Side-chain edits to an antibody Fv against a GIY-YIG nuclease family protein

The site on this GIY-YIG nuclease family protein from Cytophagales posed a problem of mixed chemistry. Its helical face and neighboring strand interleaved aromatic rings with mostly basic side chains, so a binder had to cover nonpolar surface while accommodating charged and hydrogen-bonding groups. All structures and binding effects described here were computed, and none was tested experimentally.

Target sequence: MPCRVGITTDPAKRKSYWESQVIGLKNWKILASYNAKSKALEHEKRYAERYGCKLSLGGVDGKGSWSVYRFEYLRTKPEKKPKS

Starting Fv: VH: QVQLTESGPGLVAPSQSLSITCTVSGFSVTSFNVHWVRQPPGKGLEWLVVILNSGSEYYNSALKSRLSISKDNSKSQVFLKMNSLQTDDTAMYYCARDDFSFYWGQGTTLTVSS VL: DIELTQSPATLSVTPGDSVSLSCRASQSILKFLHWYQQKSHESPRLLIKYASILESGIPSRFSGSGSGTDFTLSINSVETEDFGMYFCQQMFSNTTTFGGGTKLEIK

Here is the predicted structure of the unmutated complex.
């Protein structure tokens, strides 16, 4: 199964986003949290390199700690097309 | 339920080659990395090698010349081969699934003795 | 290669004591540090992942802390089943390594 890794300051909101974007989301996990975004980005990069997961686009800058998350999925949902 | 079961020859003579098989169930070897680790009697854990889900292989640098790893996806098996065995290769040999941390097999004992 | 140094090598305690075990990395590994317990003739058992996350089914008397190079496993009120070997493991690099272990033994 393909996997993704990403960072977020709001894990619940980010999980809901991915549930709307992929089919068959499973094995959502929070790997670690960091106060510095740069450390979370390094964890994300190393995880992606080690496990062959796709990187997720990061969320906007936020307050508090940066969580590193991962999940598996069957496939990405088709992109919604704008009206003609 | 994830399971890993190691099987090997048990006893081998010095200078011979070792082949150990890790048979897995509950996951696909195309989805997770699998490692080999050994532990000499009364001593610590020594990492040997990994085969990634992608097929890439990384080896313990001190042992690289004597080790190889391979897998058979259709049989759900991962293979460790080690050449030029000596008595200090006597150890418990484990395979482990890497899902951000190790899930260990039960281990199989190898004794290298004349 | 990333070296992990565990200290002390042996820790002799009485049940009910609280203890801390140290693991130091030769370079920063962020939070890519796991802790395992190993009893005689058994496979290692995962206790703590990513420095501080308690594995499901592990008693809450176990906790982990640290980031970068200095990591600690703490056991509040040691129980008789806690005696055995404890190993740290880094998974920062593609080549993982283990510390030499700390033996927790009854005084």
């Amino acid at each position: 199964m393909p996997c993704r890794v990403g960072i977020t300051t709001d894990p619940a909101k980010r999980k809901s986003y991915w549930e709307s974007q992929v089919i068959g989301l499973k094995n959502w996990k929070i790997l670690a949290s960091y106060n510095a975004k740069s450390k979370a980005l390094e964890h994300e990069k190393r995880y992606a390199e080690r496990y062959g997961c796709k990187l997720s686009l990061g969320g906007v800058d936020g307050k508090g700690s940066w969580s590193v998350y991962r999940f598996e999925y069957l496939r990405t949902k088709p992109e919604k097309k704008p009206k003609s | 339920q994830v399971q890993l079961t190691e099987s090997g020859p048990g006893l081998v003579a010095p200078s011979q080659s070792l082949s150990i098989t890790c048979t897995v169930s509950g996951f696909s070897v195309t989805s997770f990395n699998v490692h080999w680790v050994r532990q000499p009697p009364g001593k610590g854990l020594e990492w040997l090698v990994v085969i990634l889900n992608s097929g890439s292989e990384y080896y313990n640098s001190a042992l690289k010349s004597r080790l190889s790893i391979s897998k058979d996806n259709s049989k759900s098996q991962v293979f460790l081969k080690m050449n030029s065995l000596q008595t200090d290769d006597t150890a418990m040999y484990y395979c482990a699934r890497d899902d951000f941390s190790f899930y260990w097999g039960q281990g199989t004992t190898l004794t290298v003795s004349s | 290669d990333i070296e992990l140094t565990q200290s002390p090598a042996t820790l002799s305690v009485t049940p009910g004591d609280s203890v801390s075990l140290s693991c130091r990395a030769s370079q920063s590994i962020l939070k890519f540090l796991h802790w395992y317990q190993q009893k005689s003739h058994e496979s290692p058992r995962l206790l703590i992942k990513y420095a501080s996350i308690l594995e499901s089914g592990i008693p809450s008397r176990f906790s982990g802390s640290g980031s970068g190079t200095d990591f600690t496993l703490s056991i509040n009120s040691v129980e008789t089943e806690d005696f055995g070997m404890y190993f740290c493991q880094q998974m920062f690099s593609n080549t993982t390594t283990f510390g030499g272990g700390t033996k927790l033994e009854i005084k």

Residues were numbered sequentially along each chain. In the starting model, the light chain lay against target Tyr34, His43 and Arg46, while the heavy chain reached target Lys29, Arg50 and Tyr51. Each mutant was made from, and compared with, the best design so far.

The first mutant carried light Phe32Trp in CDR-L1, where phenylalanine had rested on target His43 and Arg46. With this edit, the binder was predicted to bind far better than the starting design, and the edit was kept. Tryptophan preserved those contacts, reached target Tyr47 and hydrogen-bonded to His43. Its larger ring and indole NH probably suited a patch both aromatic and polar.

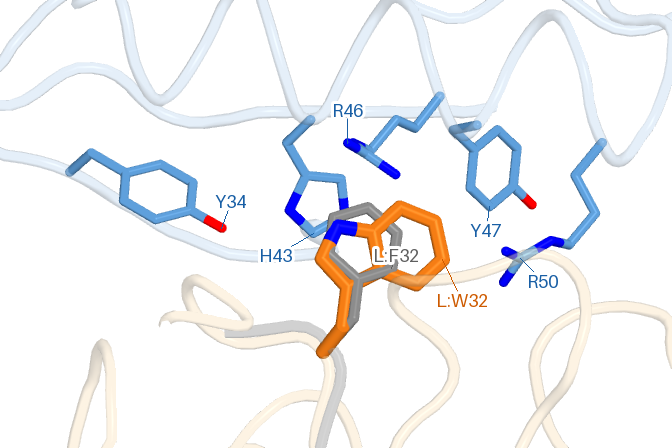
Light Phe32Trp near target His43, Arg46 and Tyr47, with the old side chain gray, the new one orange and target residues blue. Dashes in these pictures mark polar contacts in a single prediction; the text follows the consensus of the predictions, so the two can differ.

Heavy Asp98Glu + Phe100Asp altered CDR-H3, where Asp98 had hydrogen-bonded to target Tyr51 and Phe100 had lain against target Lys29 and Leu31. The pair strengthened predicted binding and was carried forward. Glu98 retained the hydrogen bond and added a salt bridge to target Arg50, while Asp100 paired with Lys29. Well-placed carboxylates plausibly complemented the basic surface, although neither edit could be credited alone.

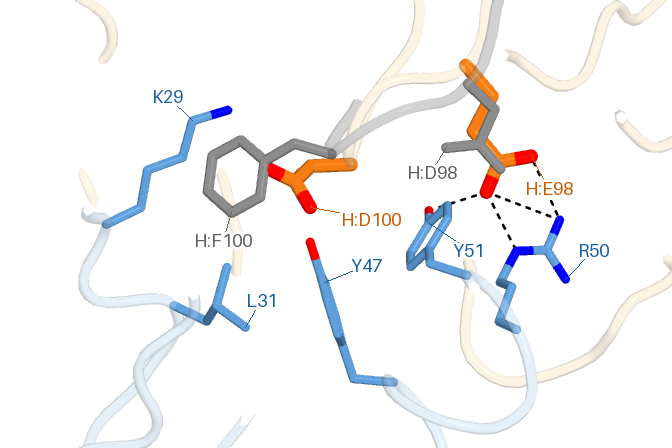
Heavy Asp98Glu + Phe100Asp with target Lys29, Tyr47, Arg50 and Tyr51.

Light Lys31Leu replaced a CDR-L1 lysine that touched target Ala32 and hydrogen-bonded with the backbone of target Ser33 and with target Tyr34. The modeled interaction was weaker than that of the best design so far, and lysine stayed. Leucine kept only nonpolar contact with Tyr34, suggesting that this strand called for a long side chain with a polar tip.

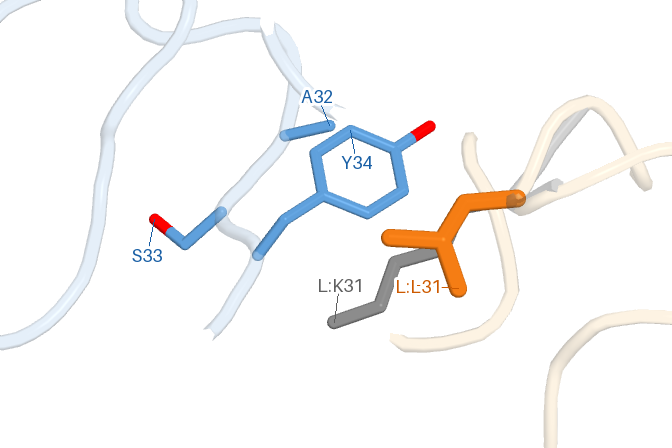
Light Lys31Leu beside target Ala32, Ser33 and Tyr34.

Light Leu30Val shortened the adjacent residue, which had nestled among target Tyr34, Lys39, Glu42 and His43. Predicted binding deteriorated, and the edit was dropped. Valine no longer reached Lys39 and probably filled the space less well, a loss that new contacts elsewhere in the light chain apparently did not offset.

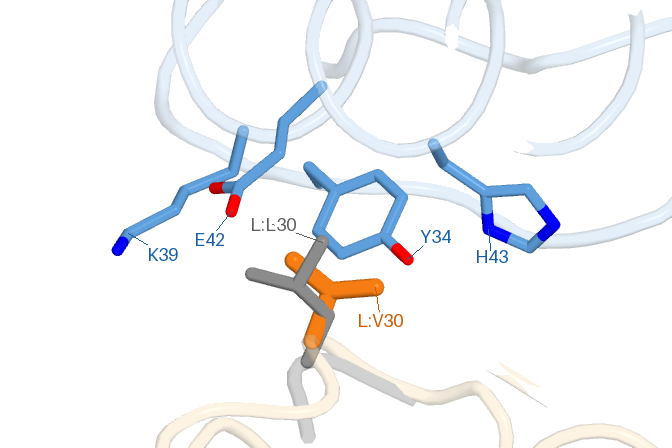
Light Leu30Val among target Tyr34, Lys39, Glu42 and His43.

The light Tyr50Trp mutant changed a CDR-L2 ring that sat on target Leu31 and His43. It was computed to be the stronger binder and became the best design so far. Tryptophan extended the contact to target Tyr47, which heavy Asp100 now touched too. The broader ring likely covered more of the nonpolar surface between strand and helix.

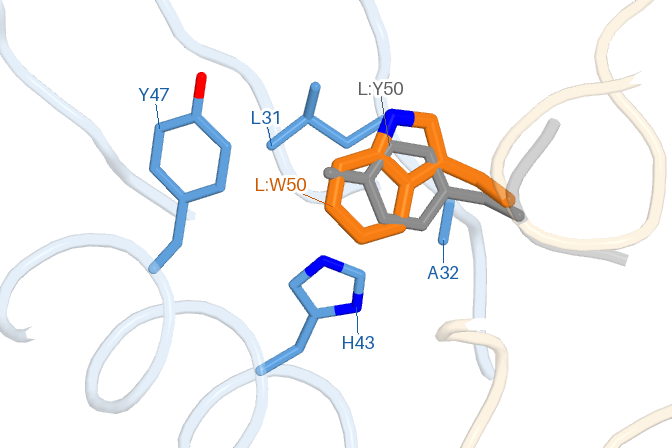
Light Tyr50Trp with target Leu31, His43 and Tyr47.

Heavy Asp99Lys + light Ser93Trp + light Asn94Asp changed peripheral CDR3 residues: Asp99 had only grazed target Lys29, and the other two target Arg50. The mutant showed much poorer predicted binding and was discarded. Lys99 formed a salt bridge with target Glu72, Asp94 formed one with target Arg46, and Trp93 made a backbone hydrogen bond with Arg50, while heavy Asp100 left target Tyr47. These contacts did not explain so large a decline, and no single edit could be blamed.

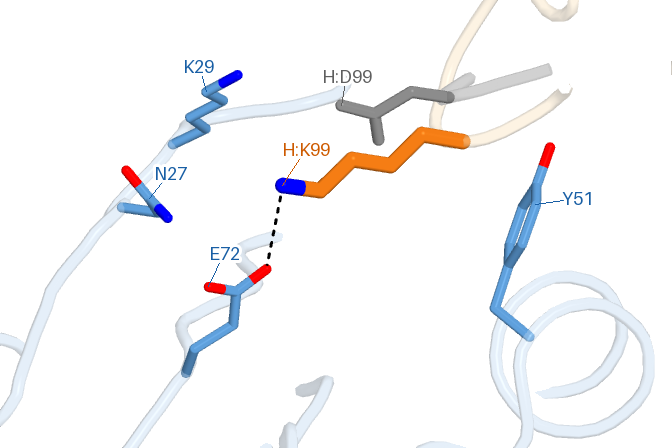
Heavy Asp99Lys near target Lys29, Tyr51 and Glu72.

Light Trp32Thr + Trp50Tyr exchanged the rings that together covered target Leu31, His43, Arg46 and Tyr47. Carrying both edits, the binder was predicted to bind far worse, so the tryptophans remained. Modeling gave no reliable placement on the target, leaving no new contacts to interpret. Shrinking both side chains may have removed much of the interface's core.

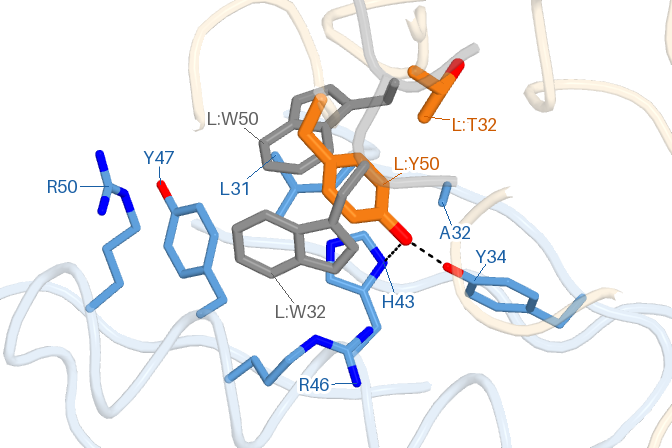
Light Trp32Thr + Trp50Tyr with target Leu31, His43, Arg46 and Tyr47.

Light Leu30Ile + Trp32Thr changed the leucine lying between target Tyr34 and Lys39 and the tryptophan spanning target His43, Arg46 and Tyr47. The combination weakened computed binding and was set aside. Isoleucine, like valine, missed Lys39, and threonine touched only His43. Both β-branched residues seemed to lack reach, but their effects were not separated.

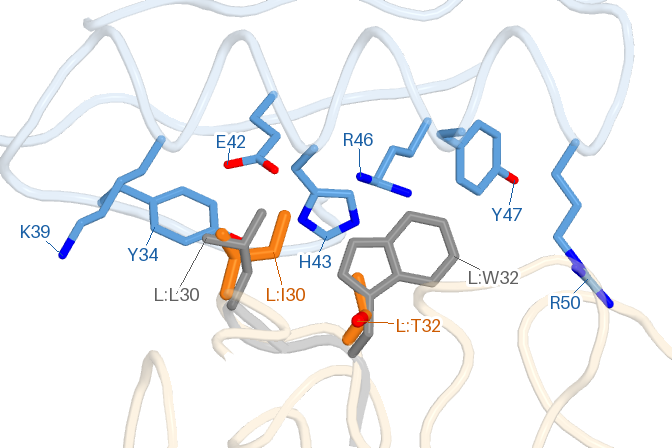
Light Leu30Ile + Trp32Thr with target Tyr34, Lys39, His43, Arg46 and Tyr47.

Heavy Leu52Arg put a charge at a CDR-H2 position with no consistent target contact. The predicted interaction roughly matched that of the best design so far, which was retained. Arginine came near the like-charged target Arg50 without evident penalty, perhaps because a flexible side chain at the rim could remain solvated.

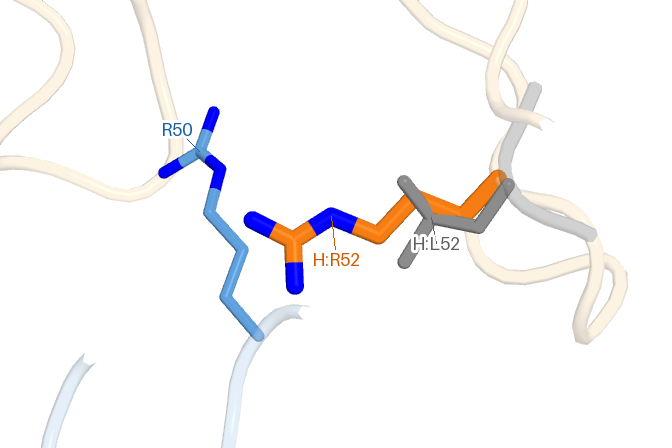
Heavy Leu52Arg near target Arg50.

Light Met91Glu replaced a CDR-L3 methionine that only brushed target Arg50. Predicted binding deteriorated sharply, and methionine was kept. Glutamate nevertheless formed a salt bridge with Arg50 and a hydrogen bond with target Tyr51, while heavy Asp100 lost contact with target Tyr47. Heavy Glu98 already engaged Arg50 and Tyr51, so crowding or burying another carboxylate may have cost more than the new bonds returned.

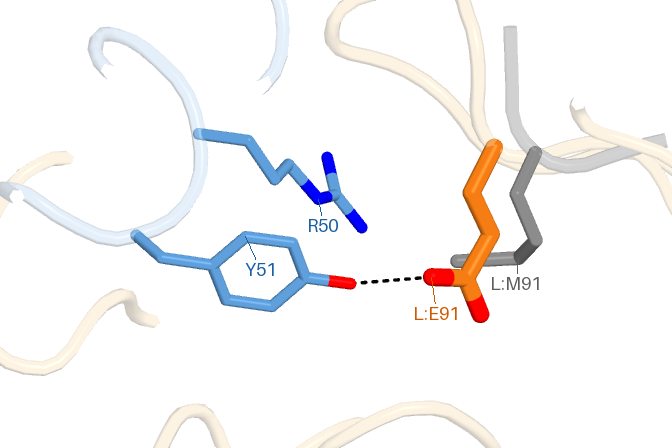
Light Met91Glu with target Arg50 and Tyr51.

The heavy Thr30Ser + Asn33His + Asn53Phe mutant altered CDR-H1 and CDR-H2. By this stage Asn33 only skimmed target Arg50 and Tyr51, and the other two residues had no lasting contact. The mutant was the stronger binder in the models, and all three edits were adopted. His33 lay against both target residues and hydrogen-bonded to the Arg50 backbone, Phe53 met Tyr51, and Ser30 stayed clear. The added rings probably enclosed the end of the helix better, though individual contributions were unresolved.

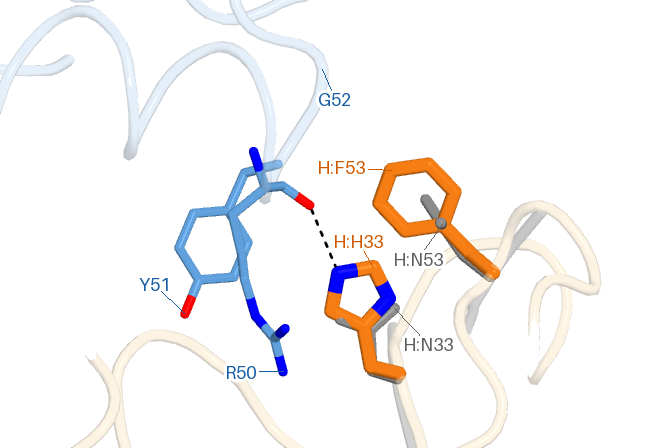
Heavy Asn33His + Asn53Phe with target Arg50, Tyr51 and Gly52.

Light Ser93Trp, now alone, enlarged a residue in marginal contact with target Arg50. The mutant showed poorer predicted binding and was not retained. Tryptophan leaned on target Arg46 and made a backbone hydrogen bond with Arg50, but heavy His33 lost its packing against Arg50 and light Asn94 its hydrogen bond to it. The added bulk may have disturbed these neighbors.

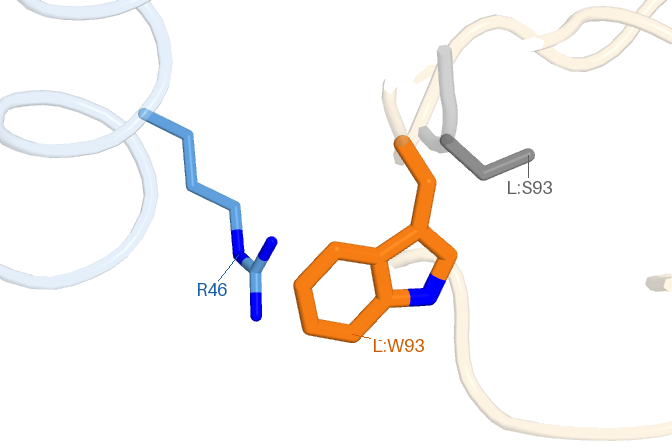
Light Ser93Trp beside target Arg46.

Heavy Asp100Tyr replaced an aspartate that now touched and hydrogen-bonded to target Tyr47. With tyrosine, the binder was expected to bind worse than the best design so far, so aspartate stayed. The ring contacted target Tyr51 instead, and the bond to Tyr47 disappeared. A compact hydrogen-bond acceptor seemed to fit better, consistent with the earlier replacement of phenylalanine here.

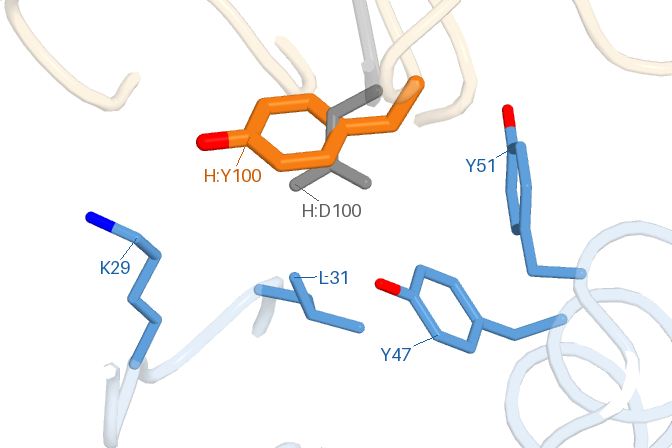
Heavy Asp100Tyr with target Lys29, Leu31, Tyr47 and Tyr51.

Light Ile53Val trimmed a CDR-L2 residue at the fringe of target Ile30 and Leu31. The edit left predicted binding essentially unchanged and was not adopted. Valine made equally faint contact, so the missing methylene had probably contributed little.

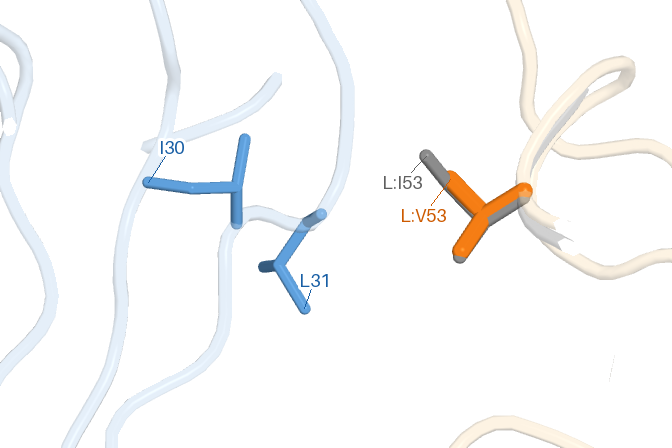
Light Ile53Val near target Ile30 and Leu31.

Heavy Leu52Tyr introduced a ring where leucine now glanced off target Arg50. The computed interaction was on a par with that of the best design so far, and leucine remained. Tyrosine hardly touched Arg50 either. Light Met91 and Ser93 gained backbone hydrogen bonds with that arginine while heavy His33 and light Asn94 lost contacts with it, changes that may have canceled.

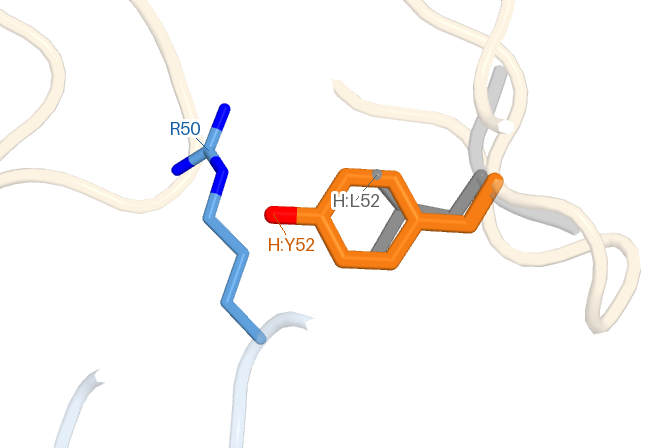
Heavy Leu52Tyr near target Arg50.

Heavy Leu52His placed a smaller, polar ring at the same site bordering target Arg50. Predicted binding persisted largely unchanged, and the edit was not taken forward. Histidine made no sustained contact. Together with the arginine and tyrosine results, this suggested a position outside the working interface.

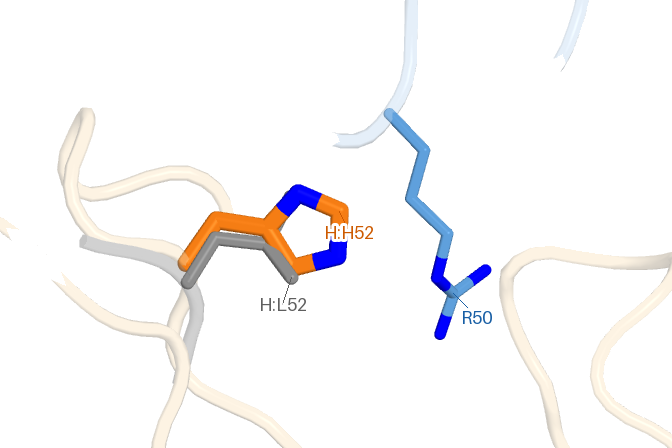
Heavy Leu52His near target Arg50.

The light Trp32Ser + Lys49Trp mutant changed the tryptophan engaging target His43, Arg46 and Tyr47, along with a framework lysine close to the like-charged target Lys29. It was predicted to be the much weaker binder and was discarded. Trp49 settled against Lys29, but Ser32 had no stable contact. Loss of the ring at light 32 was the likelier cause, given the other mutants there, although this pair did not isolate it.

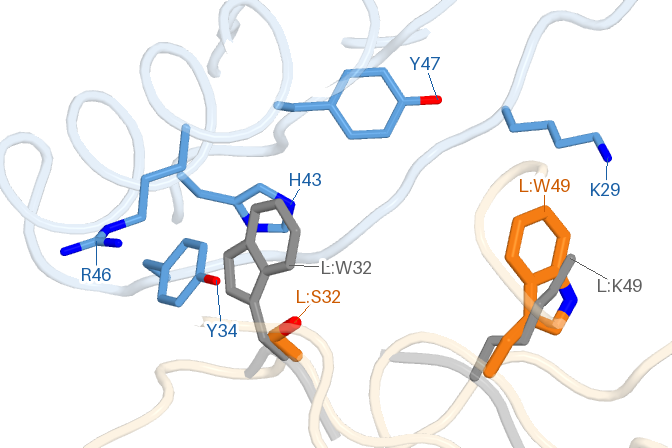
Light Trp32Ser + Lys49Trp with target Lys29, His43, Arg46 and Tyr47.

The best design overall combined heavy Thr30Ser + Asn33His + Asn53Phe + Asp98Glu + Phe100Asp with light Phe32Trp + Tyr50Trp. It was predicted to bind far better than the starting Fv, and its interface was modeled with confidence.

Final Fv: VH: QVQLTESGPGLVAPSQSLSITCTVSGFSVSSFHVHWVRQPPGKGLEWLVVILFSGSEYYNSALKSRLSISKDNSKSQVFLKMNSLQTDDTAMYYCAREDDSFYWGQGTTLTVSS VL: DIELTQSPATLSVTPGDSVSLSCRASQSILKWLHWYQQKSHESPRLLIKWASILESGIPSRFSGSGSGTDFTLSINSVETEDFGMYFCQQMFSNTTTFGGGTKLEIK

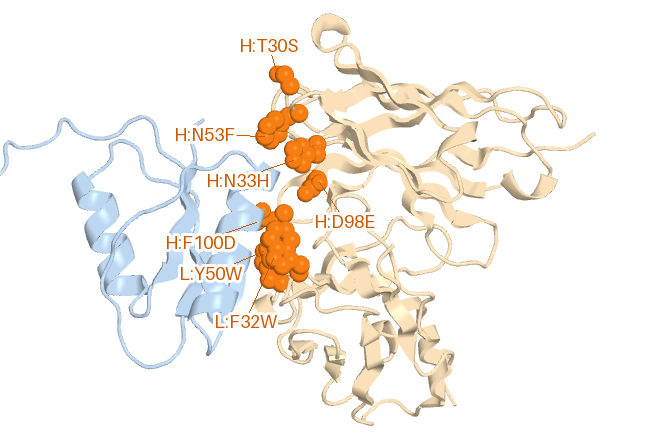
The final complex, with the target pale blue, the binder pale orange and side chains that differ from the start shown as orange spheres.

The predictions favored tryptophans at light 32 and 50, covering target Leu31, His43, Arg46 and Tyr47, with Trp32 also hydrogen-bonding to His43. Beside them, they favored leucine at light 30 to reach target Lys39 and lysine at light 31 to bond with the strand at target Ser33. On the heavy chain, they favored glutamate at 98 for target Arg50 and Tyr51, aspartate at 100 for target Tyr47 and, as part of a combined change, rings at 33 and 53 around Tyr51. Heavy 52 and light 53 tolerated the substitutions tried.

The models argued against small residues at light 32, β-branching at light 30, leucine at light 31, tyrosine at heavy 100, tryptophan at light 93 and glutamate at light 91. Even on this basic surface, an added salt bridge was no guarantee of better predicted binding; the favored design paired broad aromatic coverage with selectively placed polar contacts.